# Mutating a minibinder against 7,8-dihydro-8-oxoguanine triphosphatase

The target is 7,8-dihydro-8-oxoguanine triphosphatase from Sulfolobaceae.

Target sequence: MRFMETCLGVVKRGDFFLFIRKLRGIGTGYINSAGGKLRDTETPRECVERELYEELGIRVLSSERVGKIEFLYGQEKYLMHVYLVTEFEGIPRASEEGIPMWLKEPPYEEMWQDDKIWLPKVLAGEKVDCKFYFSSDWKEFFGGECKSLTEFT

Starting binder sequence: DEEEIRLYKEIEKIIERPPEEAFESAKEFIKTSDSSENLETLVMIFVDALPEEKEFSKELFEMLDAK

Predicted starting complex, target first:
Amino acid sequence: MRFMETCLGVVKRGDFFLFIRKLRGIGTGYINSAGGKLRDTETPRECVERELYEELGIRVLSSERVGKIEFLYGQEKYLMHVYLVTEFEGIPRASEEGIPMWLKEPPYEEMWQDDKIWLPKVLAGEKVDCKFYFSSDWKEFFGGECKSLTEFT
Amino acid sequence: DEEEIRLYKEIEKIIERPPEEAFESAKEFIKTSDSSENLETLVMIFVDALPEEKEFSKELFEMLDAK
């Protein structure tokens, strides 16, 4: 059985980070970075570029791979590729996916419970390889761990 | 929420005004709003929308820091 693959773009400009208040889909009502499912022929970087354009209306100019996060939920597996986006063009706009928010600190109480474990590491300049455990309905978080990497191979 | 959507639409309207009007409206928004998350969003969007207005942006950041 093939695992689901997704992408996530953490957008930084100066001391501020660009998040989205989710209006639909899994995690509606939470604050998250923009992202989504990879298309059949897409690389993870191409996925980030497309999703940021679709969800926020911004065109990525510079990004770096900073994370690989595996989620286990029930007996299913889900892989998320994380990119740090440091240069882009355009003015963020609301979409049917959500509402843009510039924040100086991530609002972890309004985010998925794993974010408070890996996101601080990424924002501090680390690259991470993480594994997290959830219930099959995503309602319970069972924890996990992250390994810091010098580089992705 | 409906209030979060309304406030974001208000920010969008502010930055669509001529620069001097946008600046005055942004200052009023900062002075009257209790939502810190919307204040940071307004200032960052102003910077992106009006990149030539460096003095306006500097003053908005100073107002934001003063809280």

Every structure and outcome described here is a computational prediction, not a measurement.

## Trial 1: T41L

T41L, in the binder's helix 3, scores below the starting design, which remains the baseline. Threonine hydrogen-bonds to the backbone of target W102, whereas the leucine variant cannot be placed confidently on the target. Leucine is larger and has no hydroxyl, so it probably suits this close approach poorly.

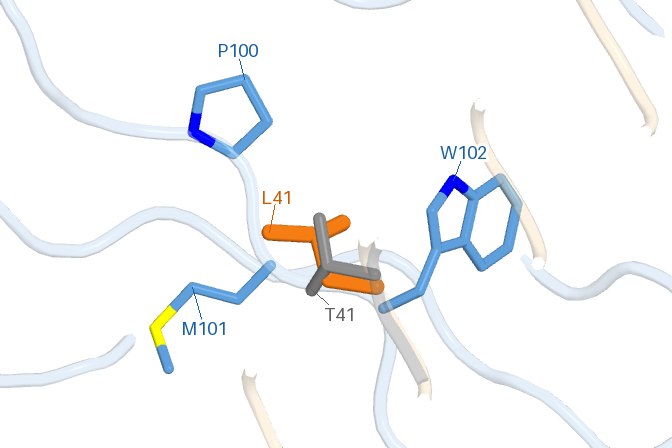
T41L laid onto the baseline pose near target P100, M101 and W102, with the old side chain gray, the new one orange and target residues blue. Here and below, any dashes link polar atoms that lie close in one sampled model; the text goes by what most predictions agree on, which may be fewer bonds.

## Trial 2: D48G

D48G, further along helix 3, also scores below the baseline. Aspartate forms a salt bridge with target R13, and with glycine the pose becomes uncertain. The likely cost is losing that interaction with nothing in its place.

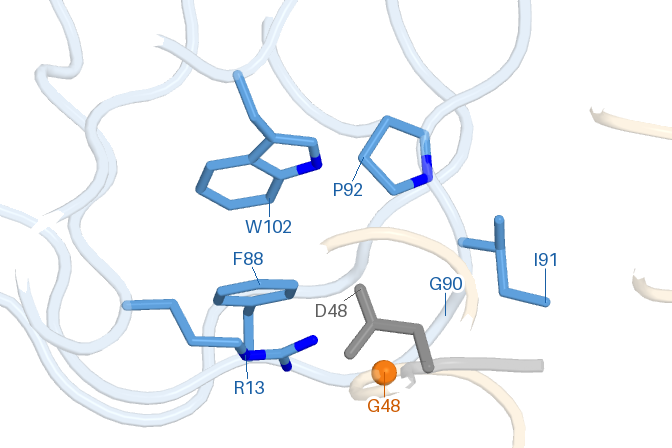
D48G beside target R13, F88 and W102.

## Trial 3: D48N

With D48N, the design scores below the baseline. Asparagine resembles aspartate in shape but lacks the charge that pairs with target R13, and no reliable pose emerges. Similar shape alone appears insufficient.

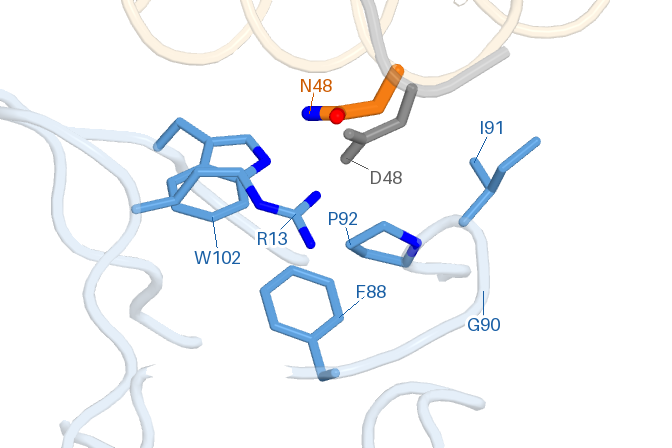
D48N overlaid on the baseline pose, near target R13, F88 and W102.

## Trial 4: E40S

E40S, in helix 3, scores far above the baseline and replaces it. Both residues rest against target F16, but the backbone hydrogen bond moves from target K104 to W102. Serine's short side chain may let the helix settle closer to the strand carrying W102.

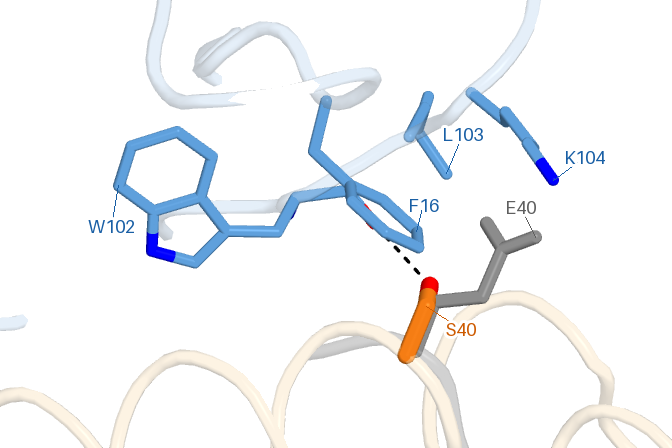
E40S with target F16, W102 and K104.

## Trial 5: S40F

At the same position, S40F scores far below the new baseline. Serine's hydrogen bond to the target W102 backbone gives way to an uncertain pose. Phenylalanine lacks a hydroxyl, and its ring is probably too bulky here.

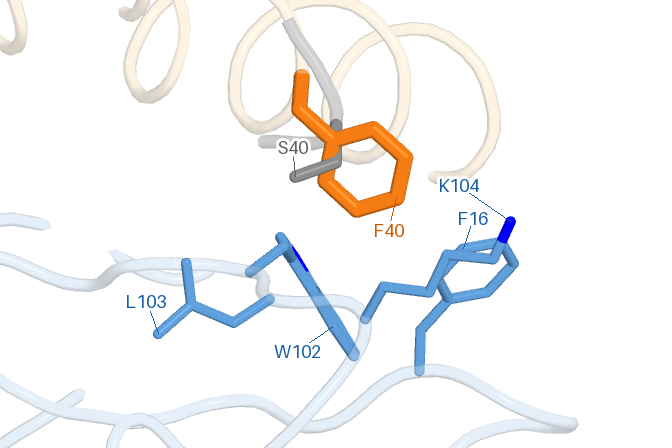
S40F near target F16, W102 and L103.

## Trial 6: E37V

E37V, in helix 3, scores about level with the baseline and is not kept. Valine preserves the contacts with target M101 and L103 while removing a negative charge near target E110. Relieving that repulsion seems to achieve little by itself.

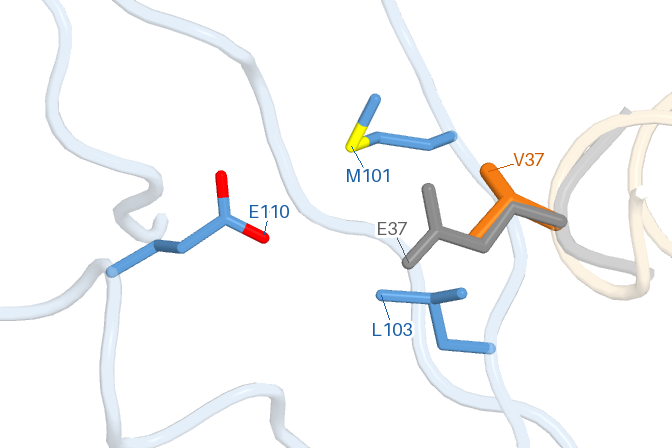
E37V beside target M101, L103 and E110.

## Trial 7: Y8F+I45Q

Together, Y8F+I45Q score far above the baseline, and both are carried forward. In helix 1, F8 still lies against target A94, I99 and P100 but gives up tyrosine's hydrogen bond to the target P92 backbone. Binder I5 also loses contact with target L23.

In helix 3, I45 offers only nonpolar contact with target I91, P92 and W102, whereas Q45 hydrogen-bonds to the P92 backbone and to W102. Glutamine's amide can both donate and accept, so it may take over tyrosine's role, though neither mutation can be credited separately.

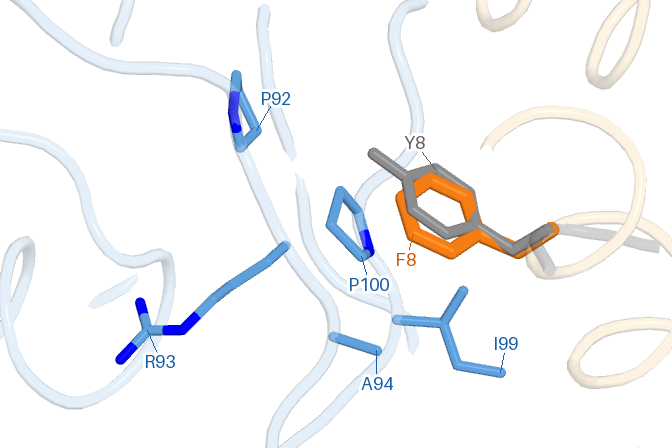
Y8F among target P92, A94, I99 and P100.

## Trial 8: S40M+Q45L

The pair S40M+Q45L scores far below the baseline. Binder M40 touches target F16 and W102, and binder L45 touches target P92, but the hydrogen bonds from both positions disappear. Nonpolar contact looks like a poor substitute, although each mutation's share of the loss is unknown.

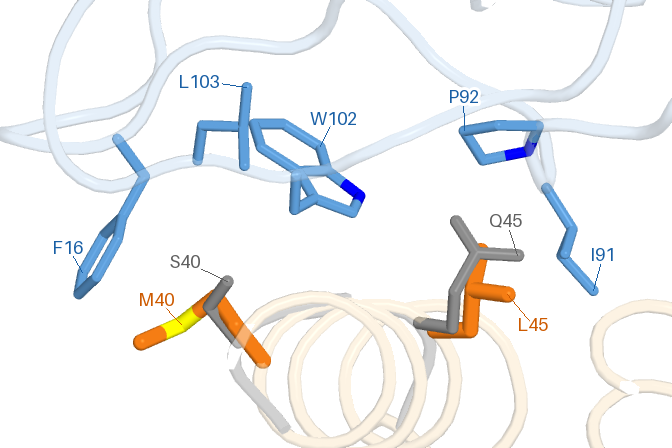
S40M+Q45L with target F16, P92 and W102.

## Trial 9: E12R+Q45R+L64P

E12R+Q45R+L64P scores far below the baseline and yields no dependable pose. In the baseline, binder E12 in helix 1 only grazes target R93 and A94, while binder L64 in helix 4 meets target F16. The arginines could be repelled by target R93, Q45R removes the hydrogen-bonding amide, and proline could disrupt helix 4. Any of these might contribute.

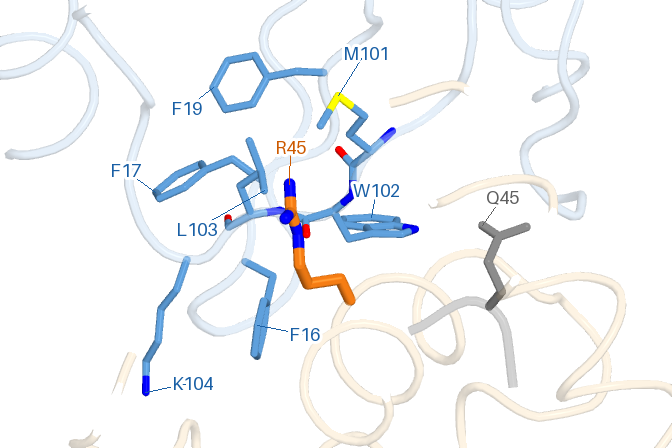
Q45R laid onto the baseline pose, with target F16, M101 and W102 among the residues drawn.

## Trial 10: E12F+D48N

A design carrying E12F+D48N scores far below the baseline. Its placement is unresolved, and it lacks the aspartate that pairs with target R13 and touches F88 and I91. D48N is unfavorable alone in trial 3, so it plausibly contributes here. The effect of a ring at the binder's peripheral position 12 is unclear.

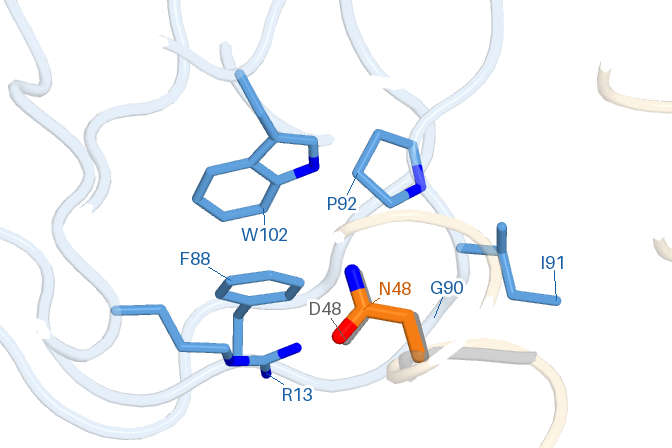
D48N overlaid on the baseline pose, beside target R13, F88 and I91.

## Trial 11: M44L+Q45W+D48L

M44L+Q45W+D48L, all in helix 3, scores far below the baseline, with no convincing pose. It replaces the flexible methionine lying against target R13, F16 and W102, the glutamine bonded to target P92 and W102, and the salt-bridging aspartate. Tryptophan may crowd the interface, but this trial cannot single out a cause.

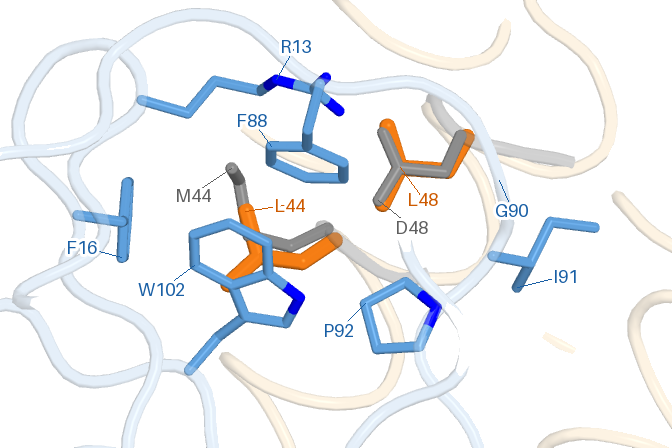
M44L+D48L laid onto the baseline pose, near target R13, F16, F88 and W102.

## Trial 12: D48L

Alone, D48L scores above the baseline and is adopted. Leucine trades the salt bridge with target R13 for a seat against target F88, P92 and W102. Meanwhile, binder Q45 loses its packing with target P92, and binder A49 loses contact with target I91.

Covering these nonpolar rings apparently more than repays the lost charge pair, something glycine and asparagine are ill equipped to do. This also suggests that trial 11's drop involves M44L, Q45W or both.

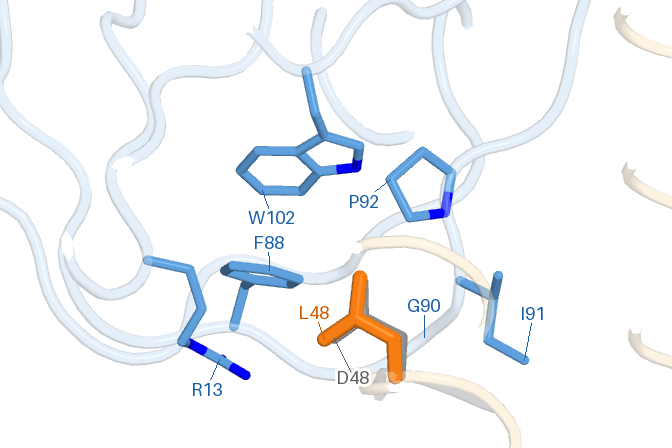
D48L among target R13, F88, P92 and W102.

## Trial 13: E37A+Q45N

E37A+Q45N scores roughly even with the baseline, which stands. Binder A37 sheds the charge near target E110 but only brushes W102 and L103. The shorter amide of binder N45 keeps the hydrogen bond to target W102, loses the one to P92 and touches I91.

Elsewhere, binder T41 and A49 gain contact with target M101 and I91 respectively, while binder L48 leaves target P92. Gains and losses may cancel.

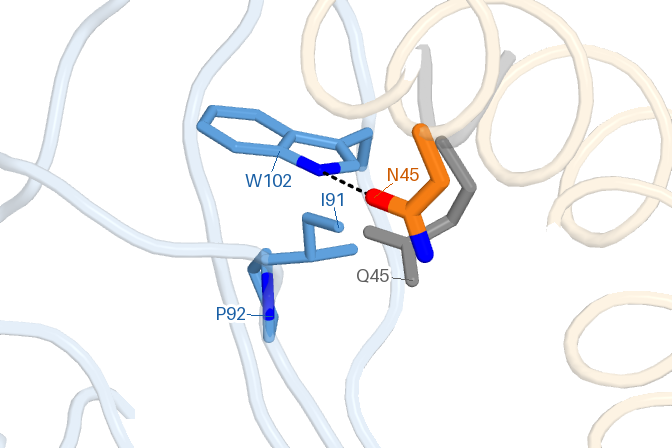
Q45N with target I91, P92 and W102.

## Trial 14: Q45F

Q45F scores far below the baseline. The ring contacts target I91, P92, P100 and W102 but cannot make glutamine's hydrogen bonds. Target M101 exchanges binder E37 for T41 as a partner, and binder L48 loses target P92. This single mutation suggests that polar bonding and a modest size matter more here than broad contact.

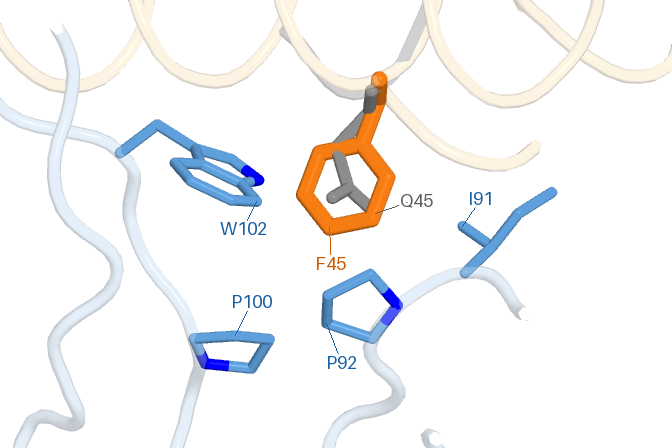
Q45F beside target I91, P92, P100 and W102.

## Trial 15: D1H+E37Y+N38M

The combination D1H+E37Y+N38M scores above the baseline and takes its place. Binder Y37 retains target M101 and L103, reaches I31 and P107, and hydrogen-bonds to E110, where glutamate presents a like charge.

At the binder's N-terminus, D1 skims target L23, whereas H1 leans on target R21. In helix 3, N38 has no steady partner and M38 scarcely reaches target M101. Binder E4 shifts its packing from target R21 to M101, which binder T41 now also touches. Tyrosine's ring and hydroxyl offer a plausible explanation, but no trial isolates that mutation.

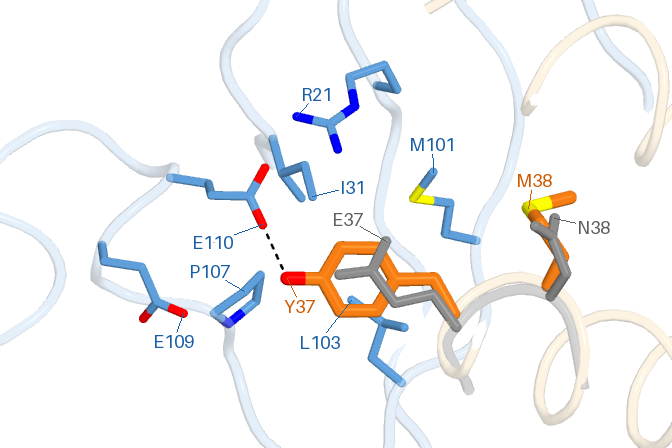
E37Y+N38M with target I31, M101, L103, P107 and E110.

## Trial 16: I5V

I5V, in helix 1, scores on a par with the baseline, so isoleucine stays. The smaller valine keeps contact with target L23 but no longer reaches I99, suggesting that this particular contact adds little.

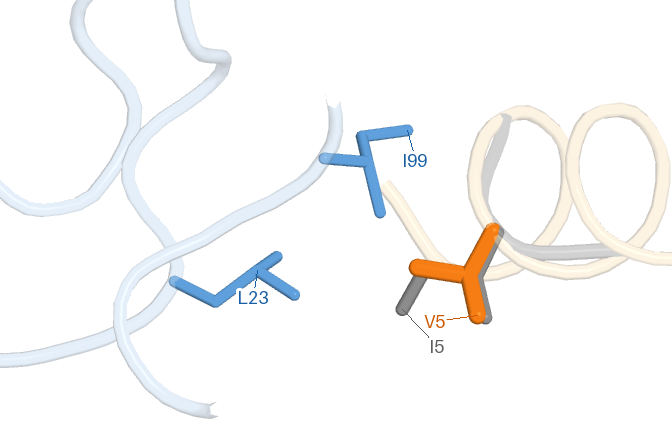
I5V near target L23 and I99.

## Trial 17: Y37M+S40M

With Y37M+S40M, the design scores below the baseline. Binder M37 still covers target I31, M101, L103 and P107 but loses the hydrogen bond to E110. Binder M40 meets target F16 and L103 without serine's bond to the W102 backbone. Losing either hydroxyl, or adding bulk at position 40, could explain the decline.

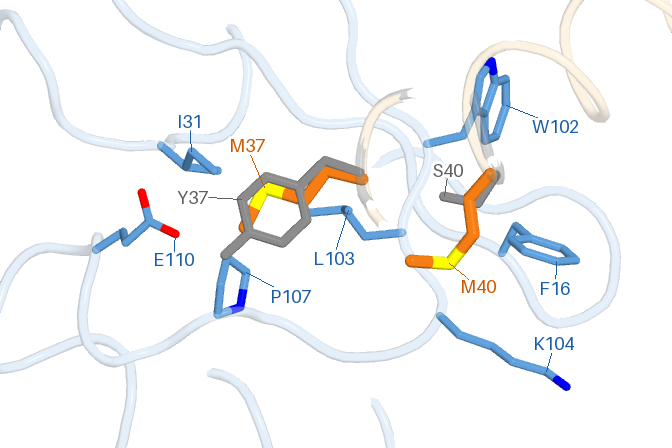
Y37M+S40M with target F16, I31, W102, L103 and E110.

## The resulting design

The best design is that of trial 15. It carries D1H+Y8F+E37Y+N38M+E40S+I45Q+D48L, scores far above the start and has a confidently predicted interface.

Final binder sequence: HEEEIRLFKEIEKIIERPPEEAFESAKEFIKTSDSSYMLSTLVMQFVLALPEEKEFSKELFEMLDAK

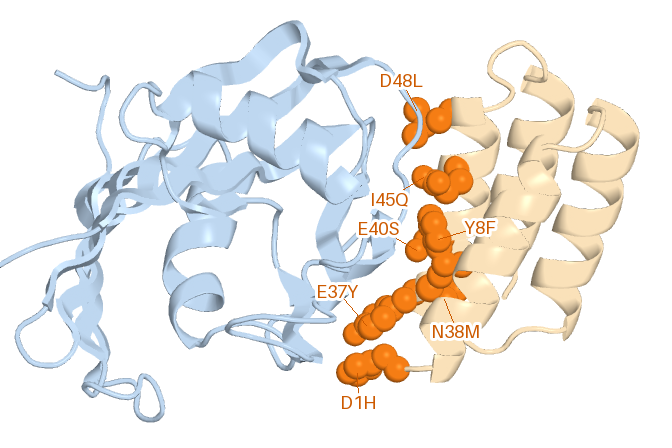
The final complex, with the target pale blue, the binder pale orange and side chains that differ from the start as orange spheres.

## What this target wants from a binder

The predictions favor a helix 3 that hydrogen-bonds around target W102. Small hydroxyl side chains at binder positions 40 and 41 engage its backbone, while an amide at 45 bonds to W102 and, as glutamine, also to the target P92 backbone.

Nonpolar contacts surround this polar center. Leucine is preferred at binder position 48, against target F88, P92 and W102. Tyrosine at 37 appears to suit the patch around target M101 and L103 while reaching E110. Binder M44 and F61 cover target F16, binder F8 lies against target A94 and P100, and binder E4 forms a salt bridge with target R21, though none of these is tested alone.

The predictions argue against bulky residues at binder position 40, leucine at 41, nonpolar or bulky replacements for glutamine at 45, and glycine or asparagine at 48.